The starting design is an antibody Fv that sits against a helix of Bryopsida dynein light chain and the loop that follows it. None of the binders described here has been made or tested, so all structures and binding effects are predictions.

Target sequence: MLDPSPSLLSRRAKLKEPSKAAEEQTLIGETDMPHLMQSHALRVASEALDSHNVTDCKEIACYIKKQFDKTYGAGWQCVTGVGFGSYITHSSGSFIHFCIGRLAVMLFKAAT

Starting design: VH: EVQLVQSGAEVKKPGASVKVSCKASGYTFTDQYMHWVRQAPGQGLEWMGRIDPKDGYTNYAQKFQGRVTMTRDTSISTAYMELSRLRSDDTAVYYCARSKLSYWGQGTLVTVSS VL: QSVLTQPPSVSEAPRQRVTISCSGSSSDMEFMNVHWYQQLPGKAPKLLIYYNDKREAGVSDRFSGSKSGTSASLAISGLQSEDEADYYCAALDFTLIRYVFGGGTKLTVL

The two are predicted to dock like this:
Amino acid sequence: MLDPSPSLLSRRAKLKEPSKAAEEQTLIGETDMPHLMQSHALRVASEALDSHNVTDCKEIACYIKKQFDKTYGAGWQCVTGVGFGSYITHSSGSFIHFCIGRLAVMLFKAAT
Amino acid sequence: EVQLVQSGAEVKKPGASVKVSCKASGYTFTDQYMHWVRQAPGQGLEWMGRIDPKDGYTNYAQKFQGRVTMTRDTSISTAYMELSRLRSDDTAVYYCARSKLSYWGQGTLVTVSS
Amino acid sequence: QSVLTQPPSVSEAPRQRVTISCSGSSSDMEFMNVHWYQQLPGKAPKLLIYYNDKREAGVSDRFSGSKSGTSASLAISGLQSEDEADYYCAALDFTLIRYVFGGGTKLTVL
């Protein structure tokens, strides 16, 4: 049972294959971001998909990371793909996991 | 300087196919999505799909899944849209358009009549 | 599939301001980016506004875009007879990776 404290958090993410429902709408998974930052993450991901196809996972992740670094300061990390496992540590208020169609996106600010 | 030049008007019978070309110049062809949009007479714009010229990856509007094929030839900076099993309500002007910018081809009238 | 809804027509007097709305049918519209196009009679469409509120190079500052919730708006100030056209919103439905156009709005300058 985790104690709900502090400024650094660890997350283990197991991504399922996107369901048919996820293919028809955005599915926000786990997040501790403020709502405006969540909205910003989804808009930036949408911009990436305006310029890249869904199979360009590296380019999409790069775009999202760079936009967040620009807006919120250095240290952001972004992972995209159809399925992946992860275990990461992030700063408080700086984690989101969501799906856009078949693409899963994990975006977080790494611990400093 | 950016130009998108489309192939000429076509007249087709129901059940046939049409292939419209769009030759791009003035930019790096593989850096931008190419979209295809049609407009029936007196009607609005209808997005048909897009192609990434770099690898040929496509996204099609659901309405055209199974009837539309978008391709490209990077050696001549040309995108193609083929619509099969034509019917009279496919009569429209077909446009190519470069992603996010206002550069559109001149349009290609395709008339489908028996 | 997302549908973008626009009024079929709007009209306003010269030198006045008009707004054209674009509303989505899906809860995801709040997070989508909207683009606006002008189509003069007999011409191909021209991009005016992209990513909700960014003006394309060479487009007059009389044109502006905004978005709030599930609705986007194109505003045209200082209306001129040359502004008579059809106006379309468009957006990427990123859940299905498909673009959609609104039905279009005919602007008449009275």

Residues are numbered sequentially along each chain, not by an antibody scheme, and the binder's are marked heavy or light. The light chain lies along the target helix from Ser39 to Asp50 and also reaches target Ile100. The heavy chain covers the end of that helix and the loop around target Asn53. The chains meet over target Asp50.

## Light Tyr51 to Glu

How does swapping light tyrosine 51 to glutamate look for binding?

Prediction: Poor; binding deteriorates.

In the parent, meaning the best design so far, this CDR-L2 tyrosine rests against target Glu47 and hydrogen bonds to target Asp50. The mutant has no reliably modelled position on the target. Glutamate probably suits the site badly because it removes the ring and hydroxyl while bringing a negative charge up to acidic residues.

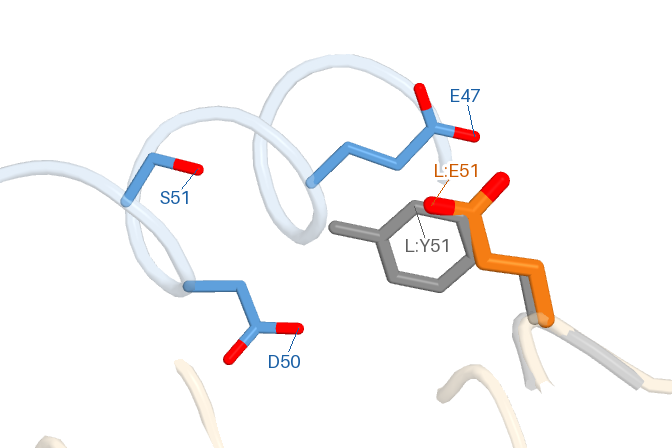
Light tyrosine 51 (gray) to glutamate (orange), laid onto the parent's pose, with target Glu47, Asp50 and Ser51 in blue. Dashes in these pictures mark polar contacts in a single prediction; the text counts only contacts that most of the models share.

## Heavy Tyr33 to Trp

Is the heavy tyrosine 33 to tryptophan mutant a stronger or weaker binder than the parent?

Prediction: Neither; it is about on par.

The CDR-H1 tyrosine lies against target Asp50, His52 and Asn53, and hydrogen bonds to the backbone of His52 and Asn53. Tryptophan bonds to the backbone of target Leu49 instead. Elsewhere, the backbone of heavy Thr30 gains a hydrogen bond to target Asn53, and light Ile97 meets target Glu24. Gains and losses appear to cancel, and the swap is not kept.

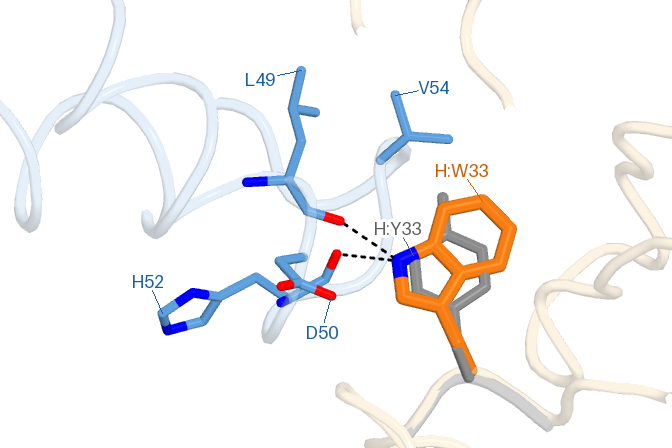
Heavy tyrosine 33 to tryptophan, with the parent laid onto the new pose beside target Leu49, Asp50, His52 and Val54.

## Light Phe31 to His

Is this binder improved by swapping light phenylalanine 31 to histidine?

Prediction: It appears not; binding worsens greatly.

This CDR-L1 phenylalanine covers Ser39 and Leu42 on the target helix. With histidine, the placement of the binder is uncertain. A smaller, more polar ring is likely a poor partner for the hydrophobic side chain of leucine.

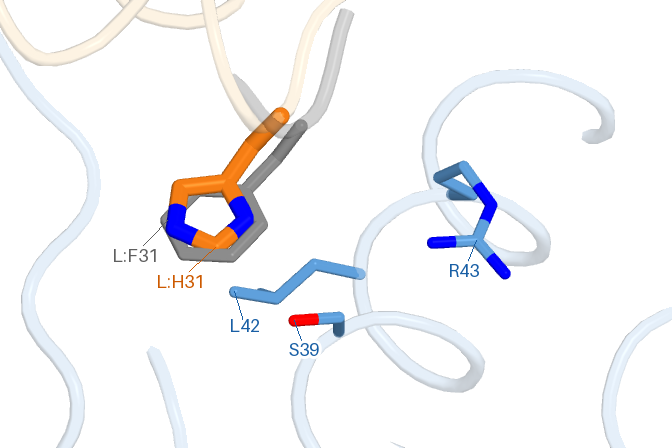
Light phenylalanine 31 to histidine, laid onto the parent's pose, with target Ser39, Leu42 and Arg43.

## Heavy Lys100 to Tyr

Does swapping heavy lysine 100 to tyrosine leave binding intact?

Prediction: No, it severely impairs binding.

The lysine, in CDR-H3, leans on target Asp50, where its positive charge may complement the acid. No dependable complex emerges for the mutant. Tyrosine gives up that charge, and its rigid ring may fit badly among the other binder residues gathered there.

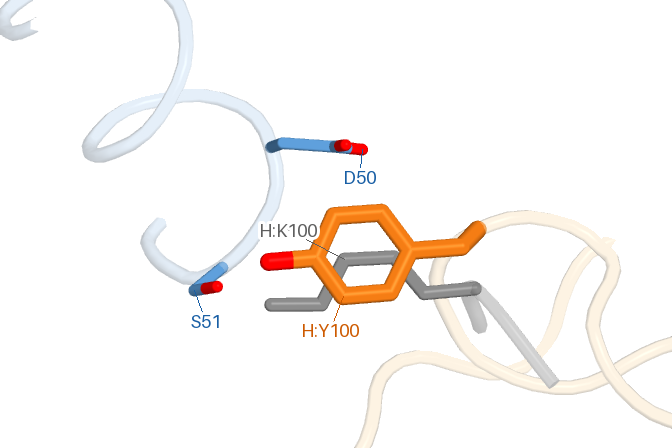
Heavy lysine 100 to tyrosine, laid onto the parent's pose, with target Asp50 and Ser51.

## Light Asn33 to Glu

How does swapping light asparagine 33 to glutamate look for binding?

Prediction: Very poor; binding deteriorates sharply.

In CDR-L1, the asparagine hydrogen bonds to the backbone of target Arg43. The mutant cannot be placed with confidence, so its contacts are unknown. Glutamate might seem a natural partner for arginine, but the existing bond is to the main chain, and a longer side chain with no hydrogen to donate may be unable to reproduce it.

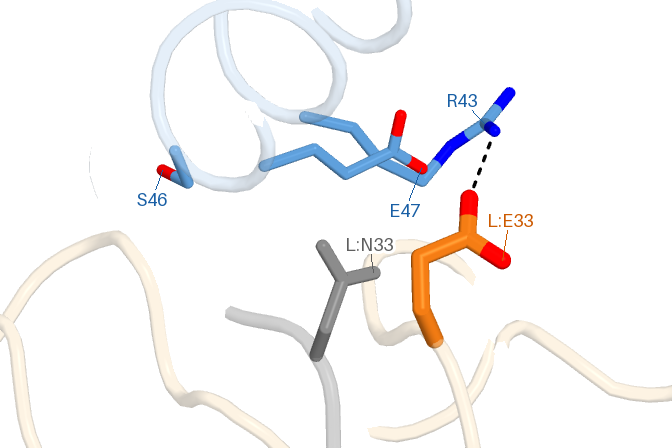
Light asparagine 33 to glutamate, with target Arg43, Ser46 and Glu47.

## Light Tyr51 to Asn

Is the light tyrosine 51 to asparagine mutant a stronger or weaker binder than the parent?

Prediction: Weaker.

Like tyrosine, asparagine is neutral and can donate a hydrogen bond, but it is much shorter. It probably cannot both cover target Glu47 and reach target Asp50, though the modelled complex is too uncertain to show this. The result suggests that charge repulsion is not the only way to spoil this position.

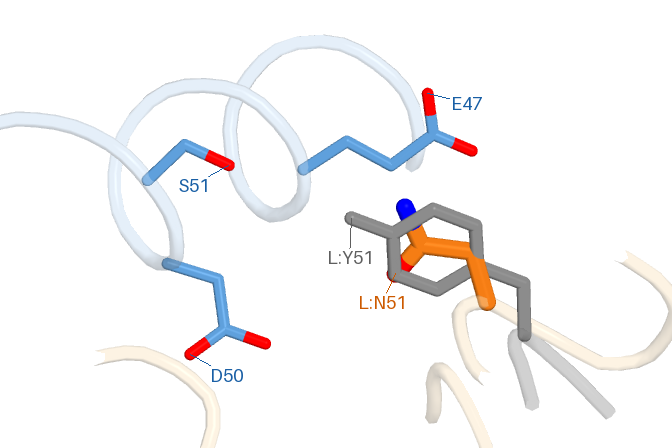
Light tyrosine 51 to asparagine, with target Glu47, Asp50 and Ser51.

## Light Tyr51 to Gly

Is this binder improved by swapping light tyrosine 51 to glycine?

Prediction: It appears not; binding worsens.

Glycine has no side chain to offer target Glu47 or Asp50, and again no trustworthy pose results. Glutamate, asparagine and glycine all lower predicted binding, which points to a shared cause: the loss of tyrosine's ring and the hydroxyl at its tip.

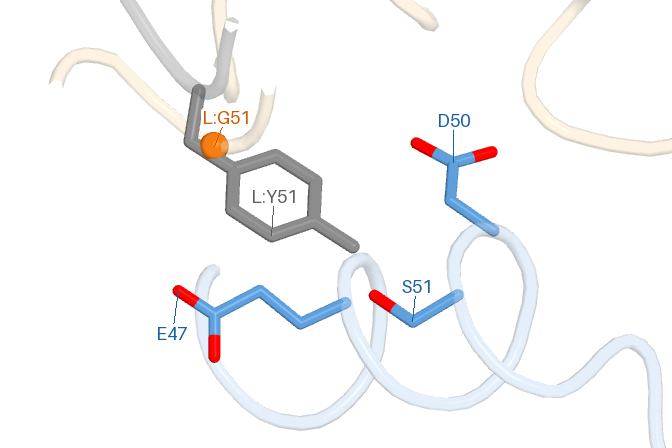
Light tyrosine 51 to glycine, with target Glu47, Asp50 and Ser51.

## Heavy Asp52 to Tyr

Does swapping heavy aspartate 52 to tyrosine leave binding intact?

Prediction: No, it impairs binding badly.

This CDR-H2 aspartate hydrogen bonds to target Asn53 but sits near the like charge of target Asp56. Tyrosine would remove that repulsion, yet the mutant finds no clear seat on the target. A bulky ring may crowd the loop and sacrifice the hydrogen bond, outweighing any electrostatic relief.

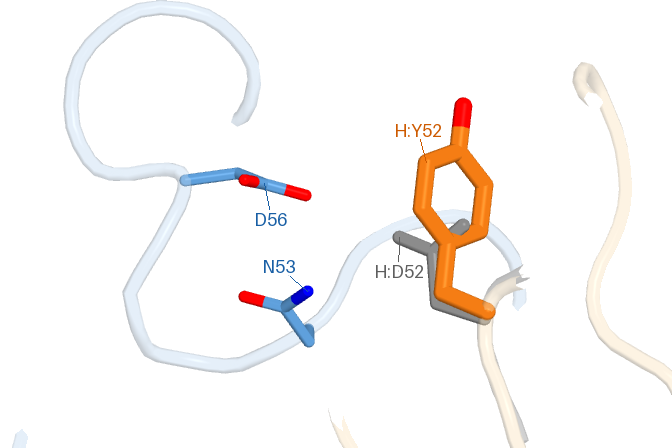
Heavy aspartate 52 to tyrosine, laid onto the parent's pose, with target Asn53 and Asp56.

## Light Asn33 to Lys

How does swapping light asparagine 33 to lysine look for binding?

Prediction: Very poor; binding falls steeply.

The swap removes the amide that bonds to the backbone of target Arg43, and where the lysine would lie is unresolved. Since either charge brings a large predicted loss here, the site probably needs the short, neutral shape of asparagine. The starting design is still the parent.

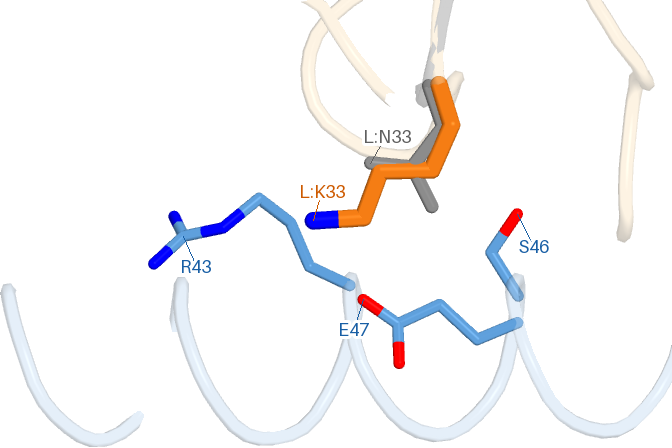
Light asparagine 33 to lysine, laid onto the parent's pose, with target Arg43, Ser46 and Glu47.

## Heavy Tyr33 to His

Is the heavy tyrosine 33 to histidine mutant a stronger or weaker binder than the parent?

Prediction: Much stronger.

Where tyrosine bonds to the backbone of target His52 and Asn53, histidine nestles against target Ser51 and His52 and hydrogen bonds to the Asn53 side chain. Other contacts form too. Heavy Arg50 bonds to the backbone of target His52, heavy Asp52 settles against target Asn53, and light Phe94 makes a backbone-to-backbone hydrogen bond with target Gly101.

The compact polar ring may let the whole binder fit more closely than either tyrosine or tryptophan allows. This mutant becomes the parent.

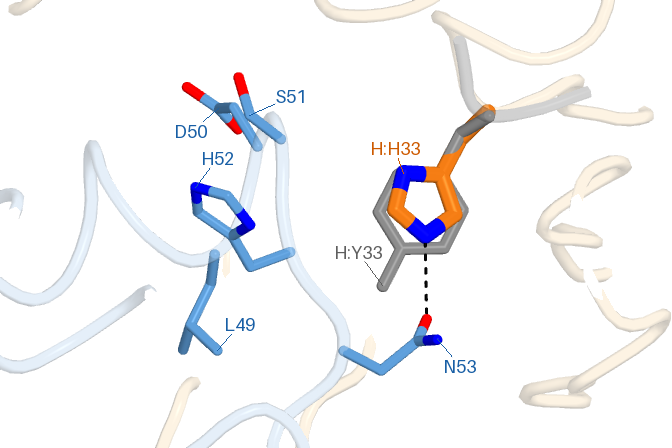
Heavy tyrosine 33 to histidine, with target Leu49, Asp50, Ser51, His52 and Asn53.

## Light Phe94 to Tyr

Is this binder improved by swapping light phenylalanine 94 to tyrosine?

Prediction: It appears not; binding is essentially unchanged.

At this CDR-L3 position, either ring lies against target Leu42, Ser46 and Ile100, and the backbone bond to target Gly101 persists. The ring seems to do the work, while the added hydroxyl gains no partner on the target. The parent keeps phenylalanine.

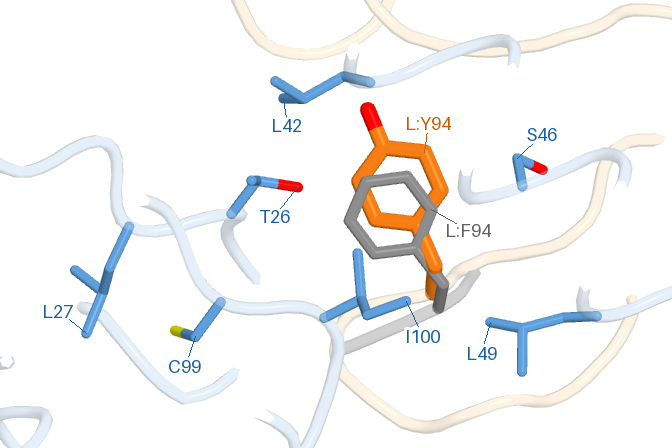
Light phenylalanine 94 to tyrosine, with target residues including Thr26, Leu42, Ser46, Leu49 and Ile100.

## Light Ile97 to Lys

Does swapping light isoleucine 97 to lysine leave binding intact?

Prediction: No, it greatly impairs binding.

In the current parent, this CDR-L3 isoleucine touches the hydrophobic target residues Leu49 and Ile100. Lysine makes no lasting contact, and the binder shifts. Heavy His33 leaves target Ser51, heavy Arg50 loses its bond to the backbone of target His52, and heavy Asp52 no longer rests against target Asn53. A charge at this nonpolar patch seems to unsettle even the other chain, and the swap is dropped.

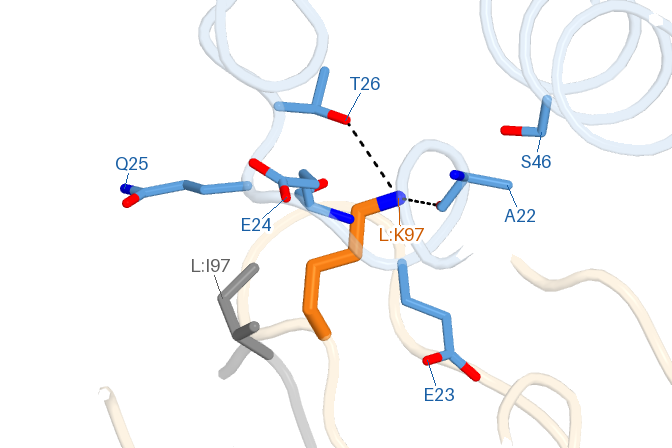
Light isoleucine 97 to lysine, with the parent laid onto the new pose beside target Ala22 to Thr26 and Ser46.

## Heavy Asp52 to Lys

How does swapping heavy aspartate 52 to lysine look for binding?

Prediction: Promising; binding improves.

Lysine stays against target Asn53 but trades aspartate's hydrogen bond with that residue for one to the backbone of target Ser51. Heavy His33 gains a bond to the backbone of target Asp50, and heavy Asp55 bonds to target Asn53, though it also nears the like charge of target Asp56. Heavy Arg50 loses its bond to the backbone of target His52.

Reversing the charge near target Asp56 plausibly helps, and slender, flexible lysine may fit where tyrosine, tried in an earlier parent, does not. This mutant becomes the parent, carrying both heavy His33 and heavy Lys52.

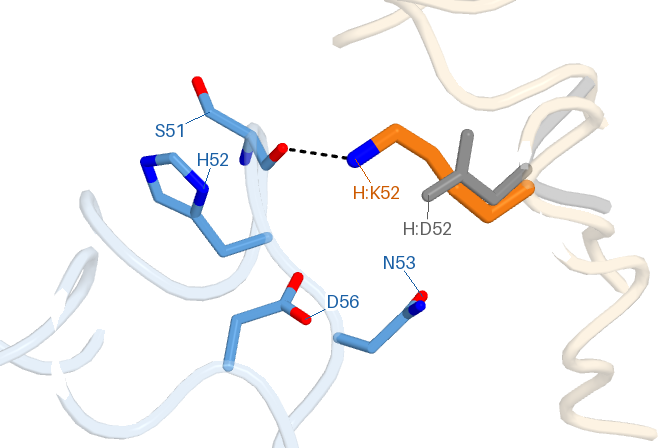
Heavy aspartate 52 to lysine, with target Ser51, His52, Asn53 and Asp56.

## Light Ile97 to Lys with heavy Lys52

With heavy Lys52 in place, is the light isoleucine 97 to lysine mutant a stronger or weaker binder than the parent?

Prediction: Much weaker.

Here isoleucine has no persistent target contact, whereas lysine reaches target Val54. Heavy Arg50 gains a bond to the backbone of target Asp50, and light His35 bonds to that residue's side chain. Heavy His33 moves its backbone partner from target Asp50 to Ser51, while heavy Lys52 and Asp55 lose their bonds to target Ser51 and Asn53, respectively.

These exchanges alone do not explain so large a predicted loss. In both parents, however, this lysine disturbs heavy-chain contacts, suggesting that isoleucine helps the chains sit properly on the target. Isoleucine stays.

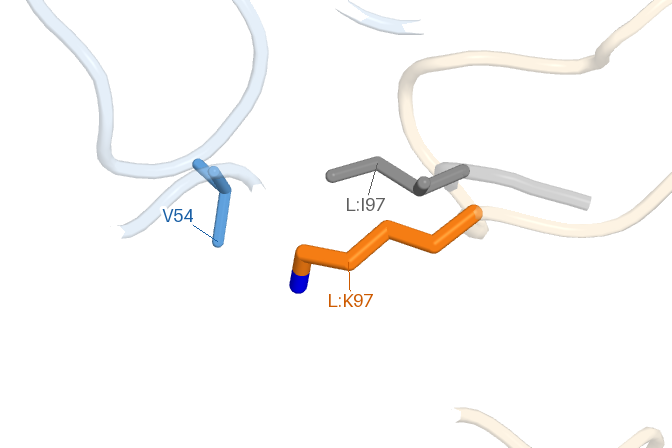
Light isoleucine 97 to lysine, with target Val54.

## Light Met29 to Ile

Is this binder improved by swapping light methionine 29 to isoleucine?

Prediction: It appears not; binding stays about the same.

Neither side chain at this CDR-L1 position keeps in touch with the target, which may be why one hydrophobic residue can replace the other. Light Lys67 moves near the like charge of target Arg43 and heavy Lys100 comes away from target Asp50, with little apparent effect. The swap is not kept.

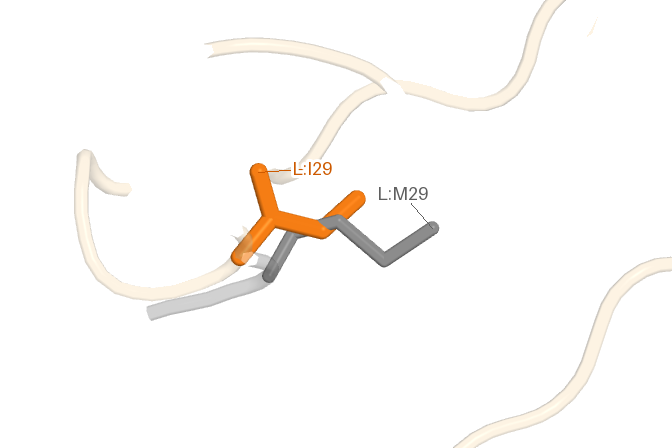
Light methionine 29 to isoleucine, with no target residue near enough to be drawn.

## The final design

The best design combines heavy tyrosine 33 to histidine with heavy aspartate 52 to lysine. It is predicted to bind far better than the starting design, and its interface is modelled with moderate confidence.

Final design: VH: EVQLVQSGAEVKKPGASVKVSCKASGYTFTDQHMHWVRQAPGQGLEWMGRIKPKDGYTNYAQKFQGRVTMTRDTSISTAYMELSRLRSDDTAVYYCARSKLSYWGQGTLVTVSS VL: QSVLTQPPSVSEAPRQRVTISCSGSSSDMEFMNVHWYQQLPGKAPKLLIYYNDKREAGVSDRFSGSKSGTSASLAISGLQSEDEADYYCAALDFTLIRYVFGGGTKLTVL

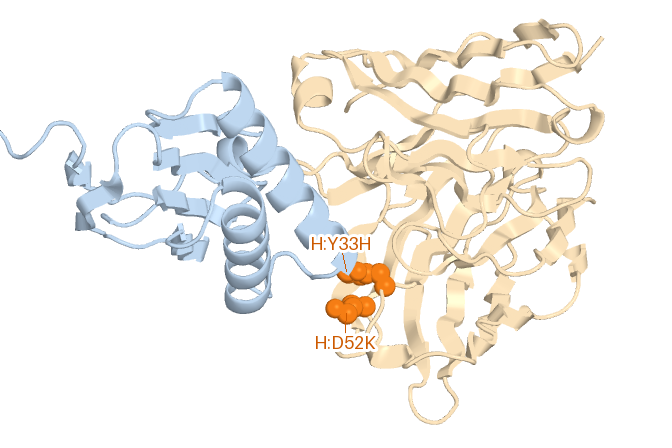
The whole final complex, with the target in pale blue, the binder in pale orange, and heavy His33 and Lys52 as orange spheres.

## What does this target want from a binder?

Around target Ser51 to Asp56, the predictions favor a compact polar ring, histidine, at heavy 33 and a flexible, positive lysine at heavy 52. Tryptophan at heavy 33 brings no expected gain, and tyrosine at heavy 52 a large loss.

Along the target helix, they favor phenylalanine at light 31 against target Leu42, a short neutral amide at light 33 for the backbone of target Arg43, tyrosine at light 51 across target Glu47 and Asp50, and lysine over tyrosine at heavy 100. Near target Ile100, they accept either phenylalanine or tyrosine at light 94 and prefer hydrophobic isoleucine at light 97.

The predictions argue against histidine at light 31, long charged side chains at light 33, removing the ring at light 51, and lysine at light 97, even when the isoleucine there makes no lasting contact with the target.